Researcher: This site mixes exposed hydrocarbon with charged side chains and loop backbone, so a binder must cover the greasy parts while compensating the polar ones for lost water. The target is a CMP/dCMP-type deaminase domain-containing protein from Coleophoma.

Target sequence: MAARSLTATHLNLIEVANKTIDAVPPHSTTEARTTDHTCAAAALASDGRIFTGVNMFHYSTSLCAENTVLAKAAEAGVASAYSPGLARPTEESPVAEAEQRPAELVLMVAVLSEGRGVISPCGRCRQIMVDYHPGIEVLVLDSDTGDIKAVGIKDLLPYAWVPKKW

Starting minibinder, 80 residues: QNLFDRLMKTFSKYPRLSVQLLKVMKNYLEDVKQDPDASKEEVKEAKEDVYNYVQQLRDKFKDHPKIQKLLKEIEEVIYQ

Co-folded model of the target and the binder:
Amino acid sequence: MAARSLTATHLNLIEVANKTIDAVPPHSTTEARTTDHTCAAAALASDGRIFTGVNMFHYSTSLCAENTVLAKAAEAGVASAYSPGLARPTEESPVAEAEQRPAELVLMVAVLSEGRGVISPCGRCRQIMVDYHPGIEVLVLDSDTGDIKAVGIKDLLPYAWVPKKW
Amino acid sequence: QNLFDRLMKTFSKYPRLSVQLLKVMKNYLEDVKQDPDASKEEVKEAKEDVYNYVQQLRDKFKDHPKIQKLLKEIEEVIYQ
């Protein structure tokens, strides 16, 4: 597991995610929900841009806040592992310098509307992030200690399924 | 104003996030106290900043046993 102390960058992103959920109108009653927005996420790109989103809790298919953030970043031209213009180092071209690559997502956090705490990503979001952004770090909650930690996505889904063909 | 001042204004309304922030402050203070490169003035300033936040939260969350326990733990870090 990664560092014990959080950086200013980590804390600023938590604040952005928290403010994102502040903008969502209050939910209705405490009745059983079939549709709603219950969390927000924020992500930082390597070029300093920040993308935010809320989840869609819906009876037909739910969409996690992390997914809406990934979609917004892609629309804005932030690279993923599947971006056509993102060059990977090869034996013939071993140099891969960050300043010569398109921006990519480097940090993600999600915040729950109820109580406003940082939450760890669900298993579906871990698979999506490891596929699209294998270098991303995620702020997670260690529920045993209550600490927030920054963890590489690969550590959140060890032995992840890897698509052989795309 | 430092990062904790801004975050405390935003987060103190929410018990779960306040617990998480208090743990961040506790770890920060422990790290500053153990840092051989930190000056005595830096340690004193960190203690004073954290102390002020503990006092702001004490009355606000006086009916929250988990938060009160954490506030006491942080005070112990301040005074040792």
């Amino acid at each position: 597991m990664a560092a014990r102390s959080l950086t200013a960058t980590h804390l600023n992103l938590i604040e952005v995610a928290n403010k994102t959920i502040d903008a969502v109108p209050p939910h209705s009653t405490t009745e059983a929900r079939t549709t709603d927005h219950t969390c927000a996420a924020a992500a930082l790109a390597s070029d300093g841009r920040i993308f935010t989103g809320v989840n869609m809790f819906h009876y037909s298919t739910s969409l996690c806040a992390e997914n809406t953030v990934l979609a917004k970043a892609a629309e804005a031209g932030v690279a993923s592992a599947y971006s056509p213009g993102l060059a990977r180092p090869t034996e013939e071209s071993p140099v891969a310098e960050a300043e010569q690559r398109p921006a990519e997502l480097v940090l993600m956090v999600a915040v729950l509307s109820e109580g406003r705490g940082v939450i760890s990503p669900c298993g579906r979001c871990r698979q999506i992030m490891v596929d699209y952004h294998p270098g991303i770090e995620v702020l997670v909650l260690d529920s045993d200690t209550g600490d927030i930690k920054a963890v590489g996505i690969k550590d959140l889904l060890p032995y992840a399924w890897v698509p052989k063909k795309w | 104003q430092n990062l904790f001042d801004r975050l405390m204004k935003t987060f103190s309304k929410y018990p779960r996030l306040s617990v998480q922030l208090l743990k961040v402050m506790k770890n920060y203070l422990e790290d500053v106290k153990q840092d051989p490169d930190a000056s005595k003035e830096e340690v004193k300033e960190a203690k004073e900043d954290v102390y002020n936040y503990v006092q702001q939260l004490r009355d606000k969350f006086k009916d929250h046993p988990k938060i009160q326990k954490l506030l006491k733990e942080i005070e112990e870090v301040i005074y040792q």

Modeller: All structures and outcomes here are computed, so experiments might disagree. The starting design, our current lead, has no reliably placed position on the target.

Researcher: The first candidate swaps binder Arg6 to Leu and Phe11 to Tyr in helix 1, and Lys23 to Phe in helix 2. True or false: it outperforms the current lead.

Modeller: False, it is predicted to underperform. It trades positive charges for hydrophobic groups and adds a hydroxyl, but without a trustworthy pose, no single swap can be blamed.

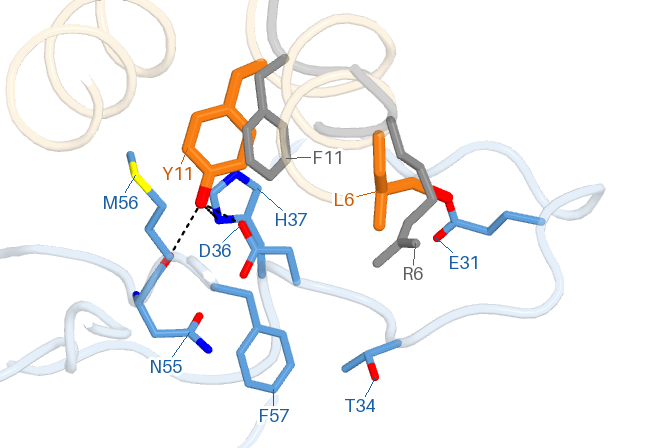
Phe11 to Tyr and Arg6 to Leu, with the old binder overlaid on the new pose, near target Glu31, His37 and Phe57; old side chains are gray, new ones orange and target residues blue. Throughout, dashed lines are the polar contacts of just the one model drawn; only those that persist from model to model count as bonds in the text.

Researcher: Can I order Arg6 to His, Gln20 to Leu and Asn27 to Lys together without losing binding?

Modeller: Yes, predicted binding holds about steady. Helix 2 gains a hydrophobic group and a charge while helix 1 loses its arginine, yet placement remains uncertain.

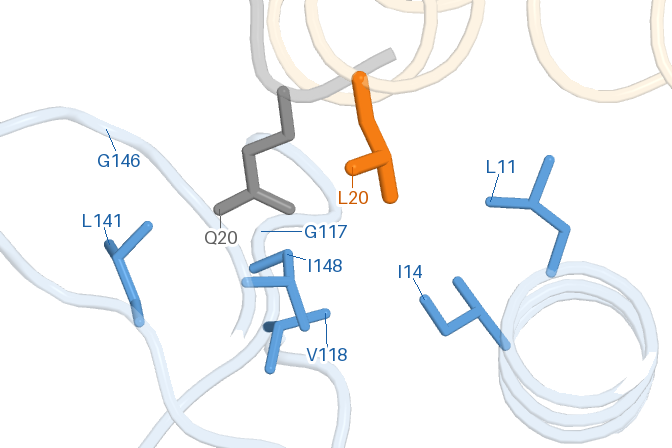
Gln20 to Leu, with target Leu11, Ile14, Leu141 and Ile148.

Researcher: True or false: Ser12 to Ala, in binder helix 1, changes binding very little.

Modeller: True, as modelled. Alanine generally suits helices, but dropping the hydroxyl yields no dependable pose.

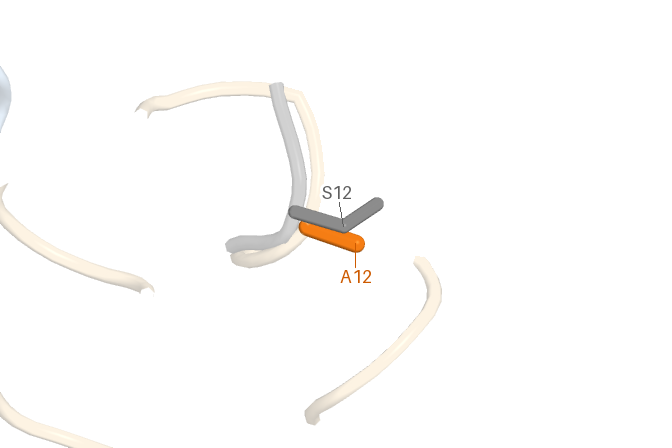
Ser12 to Ala, with no target residue near enough to draw.

Researcher: Does Gln20 to Lys weaken binding?

Modeller: Yes, in the prediction. A neutral amide becomes a longer, positive side chain, though there are no reliable contacts to explain the loss.

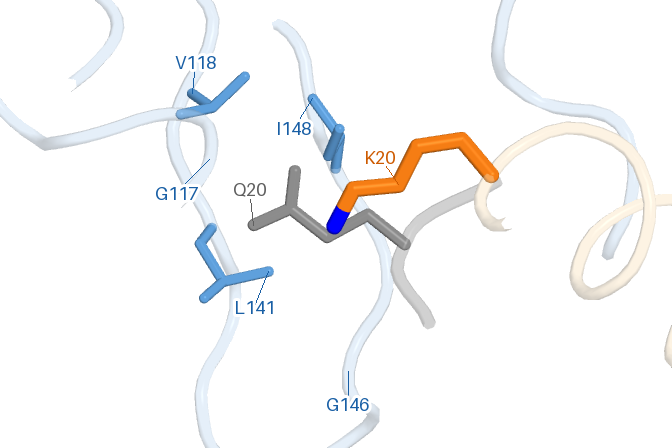
Gln20 to Lys, with target Val118, Leu141 and Ile148.

Researcher: Predict the consequence of Leu3 to Gln, Arg6 to Leu and Thr10 to Val for target engagement.

Modeller: Probably weaker engagement. These rearrange the polar and greasy surfaces of binder helix 1, and the unresolved pose leaves the cause open.

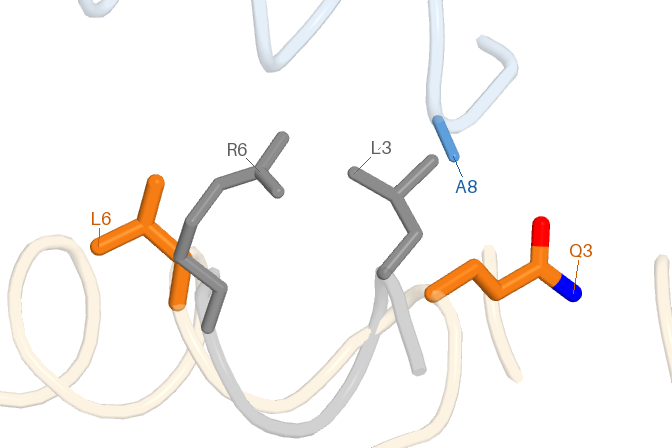
Leu3 to Gln and Arg6 to Leu, with the old binder overlaid on the new pose, beside target Ala8.

Researcher: What verdict would you give Asn27 to Met?

Modeller: Neutral; computed binding is about flat. A flexible hydrophobic side chain here in helix 2 does not settle the binder's position.

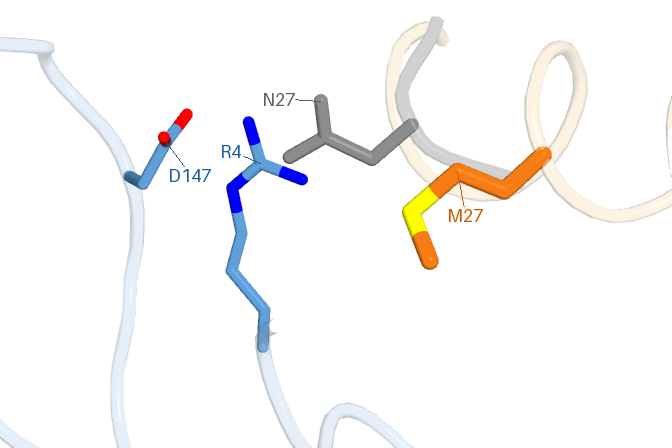
Asn27 to Met, with target Arg4 and Asp147.

Researcher: True or false: Phe4 to Glu, Phe11 to Thr and Tyr14 to Phe together beat the current lead.

Modeller: False, they are expected to do worse. Helix 1 loses aromatic bulk and the following loop loses a hydroxyl. Folding or binding could suffer, but no credible pose emerges to tell us which.

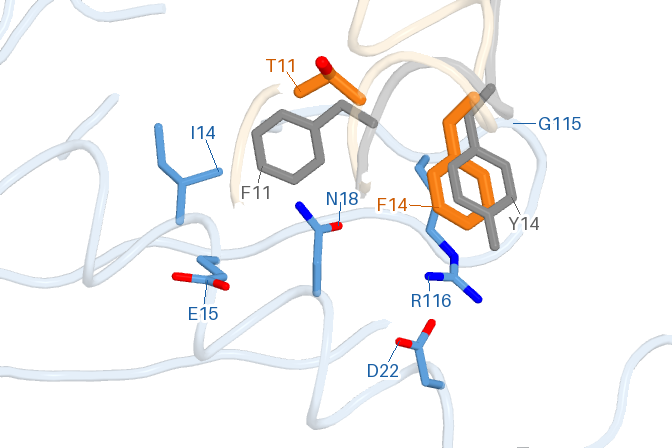
Tyr14 to Phe and Phe11 to Thr, with target Ile14, Glu15, Gly115 and Arg116.

Researcher: Can I order Leu3 to Arg, Phe11 to Leu and Arg16 to Asn without worrying about binding?

Modeller: Yes, it should stay similar, by prediction. A positive charge moves from helix 2 to helix 1 and position 11 stays hydrophobic, with docking still undefined.

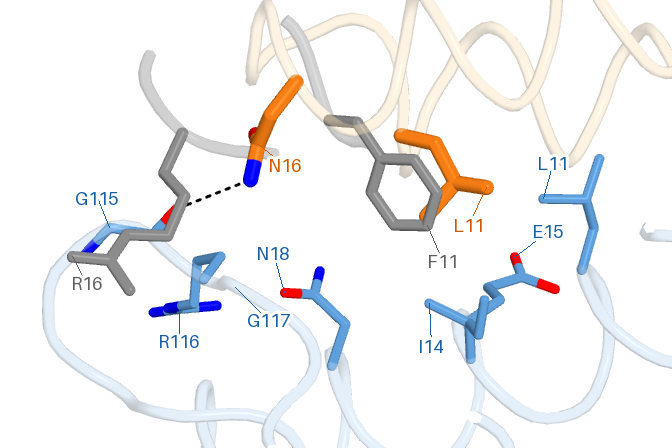
Phe11 to Leu and Arg16 to Asn, with target Leu11, Ile14 and Arg116.

Researcher: True or false: Arg6 to Ile alone makes little difference.

Modeller: False; predicted binding deteriorates. Every candidate with a purely hydrocarbon side chain here fares worse, while the one with histidine ties. That suggests a polar preference, though no firm pose supports it.

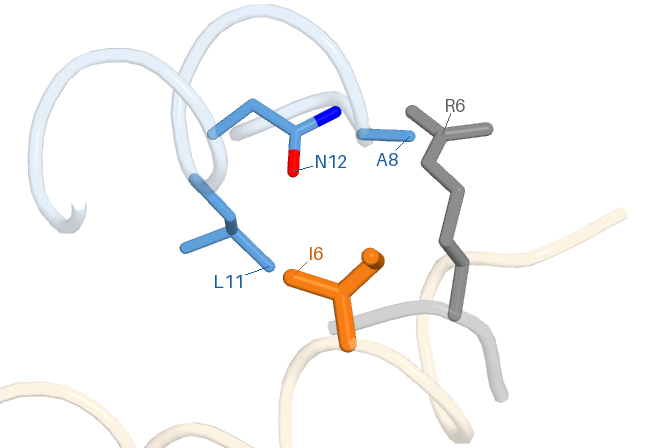
Arg6 to Ile, with the old binder overlaid on the new pose, near target Ala8, Leu11 and Asn12.

Researcher: Does Leu7 to Asn weaken binding?

Modeller: Yes, the modelling says it does. Asparagine is polar and less suited to helices, so it may cost packing or stability, but the contacts remain unknown.

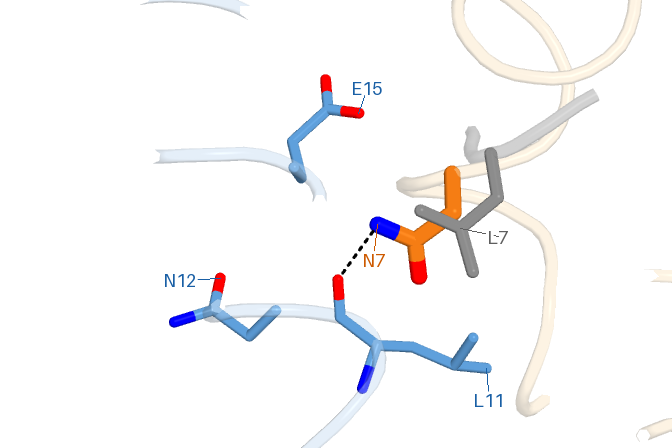
Leu7 to Asn, with target Leu11, Asn12 and Glu15.

Researcher: Predict what Gln20 to Glu does for engagement.

Modeller: Probably stronger engagement, and this becomes the current lead. Where glutamine had no assignable contacts, binder Glu20 rests against target Leu6 and Ile148 and hydrogen-bonds to the Ile148 backbone.

A carboxylate is a strong hydrogen-bond acceptor, which may explain its advantage over glutamine; lysine and leucine side chains cannot accept such a bond. It does sit near the target's negative Asp147, so simple charge matching would point the wrong way.

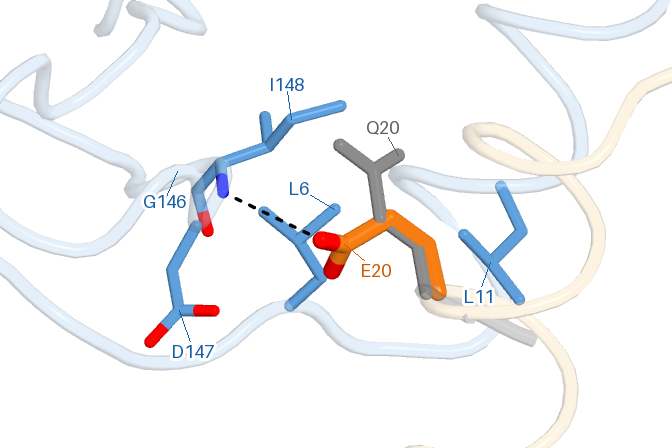
Gln20 to Glu, with the old binder overlaid on the new pose, near target Leu6, Asp147 and Ile148.

Researcher: What is your verdict on adding Tyr28 to Glu in helix 2?

Modeller: Favourable; predicted binding rises greatly, so the current lead now carries both glutamates. Tyr28 had no consistent target contact and Glu28 only grazes target Ala8, which hardly explains the gain.

Elsewhere, binder Leu3 now meets target Asn12 and binder Thr10 hydrogen-bonds to target Glu15, although binder Arg6 approaches the similarly charged target Lys19. The swap may act indirectly, by altering how helix 1 sits.

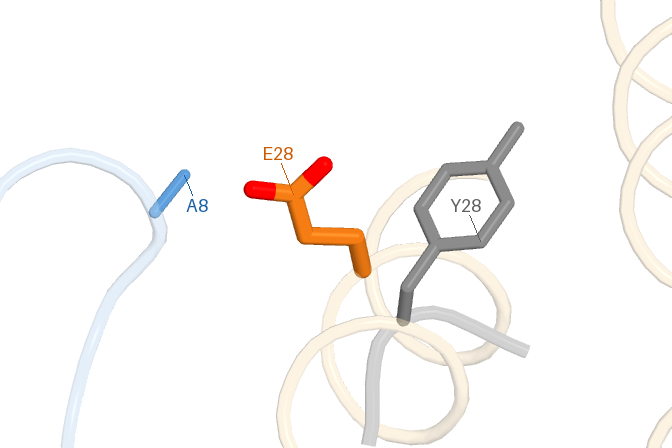
Tyr28 to Glu, beside target Ala8.

Researcher: True or false: Arg16 to His, in helix 2, outperforms the current lead.

Modeller: False, it is predicted to be far worse. Binder Arg16 lies against target Leu141 and Gly146 and hydrogen-bonds to the Gly146 backbone. With histidine, the pose becomes unreliable. The shorter side chain may fail to reach that anchor, so the current lead keeps arginine.

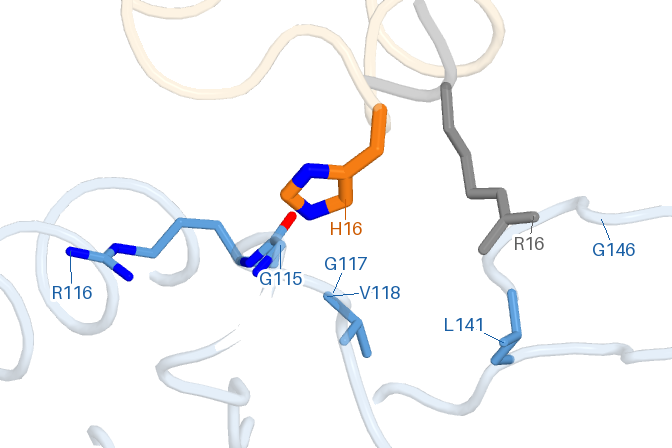
Arg16 to His, with the variant overlaid on the earlier pose, near target Arg116, Leu141 and Gly146.

Researcher: Can I order Lys62 to Pro without risking binding?

Modeller: Yes, binding is expected to hold. Neither residue makes lasting target contact from this binder loop, which apparently tolerates proline's rigidity. The current lead stays.

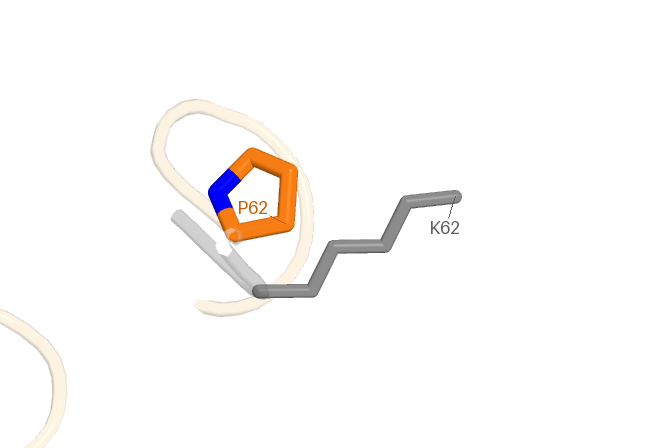
Lys62 to Pro, with no target residue near enough to draw.

Researcher: True or false: Thr10 to Ser, Arg16 to His and Ser18 to Ile together change binding very little.

Modeller: False; predicted binding improves, and all three carry forward. Binder Ser10 preserves threonine's hydrogen bond and packing with target Glu15. His16 gives up arginine's contacts at target Leu141 and Gly146 and hydrogen-bonds to the target Arg116 backbone. Binder position 18 has no persistent contact either way. Binder Tyr14 also gains contact with target Gly115, and binder Leu17 with target Ile14.

Since histidine alone did badly, its companions may let it find a different partner, but no swap can claim the gain individually.

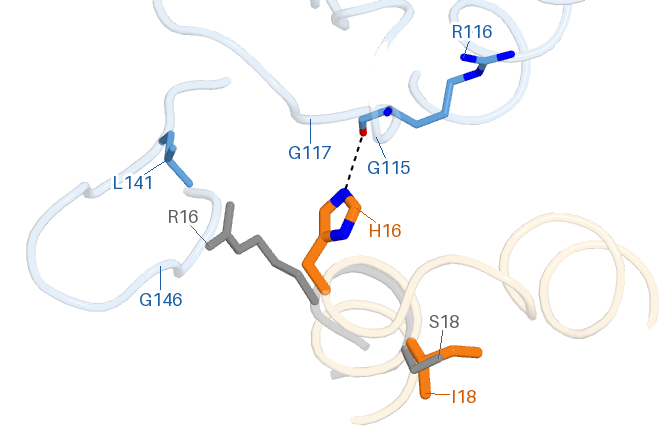
Arg16 to His and Ser18 to Ile, with target Gly115, Arg116, Leu141 and Gly146.

Researcher: Which design is best overall?

Modeller: That last candidate, with Ser10, His16, Ile18, Glu20 and Glu28. It is predicted to bind far better than the start, with a confidently modelled interface.

Final sequence: QNLFDRLMKSFSKYPHLIVELLKVMKNELEDVKQDPDASKEEVKEAKEDVYNYVQQLRDKFKDHPKIQKLLKEIEEVIYQ

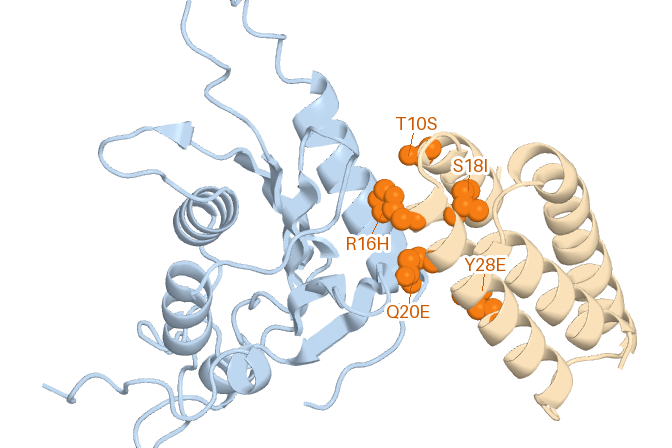
The final complex, with the target pale blue, the binder pale orange and side chains differing from the start as orange spheres.

Researcher: What does this target want from a binder?

Modeller: The predictions favor hydrophobic side chains at binder positions 3, 7, 11, 17, 21 and 24, together covering target Leu6, Ala8, Leu11 and Ile14, with binder Tyr14 against target Gly115 and Arg116.

Around that patch, they favor specific polar partners. Binder Arg6 forms a salt bridge with target Glu15 and hydrogen-bonds to target Asn12, while the binder's Ser10 hydroxyl also engages Glu15. Binder Glu20 and His16 bond to the backbone of target Ile148 and Arg116, respectively. Binder Lys23 and Lys66 pair with target Asp147, perhaps offsetting Glu20's nearby charge, and Lys66 also bonds to the target Thr145 backbone.

They favor glutamate over tyrosine at binder position 28, despite little direct contact. They argue against hydrocarbon at 6, asparagine at 7, lysine at 20, and histidine at 16 without its accompanying swaps.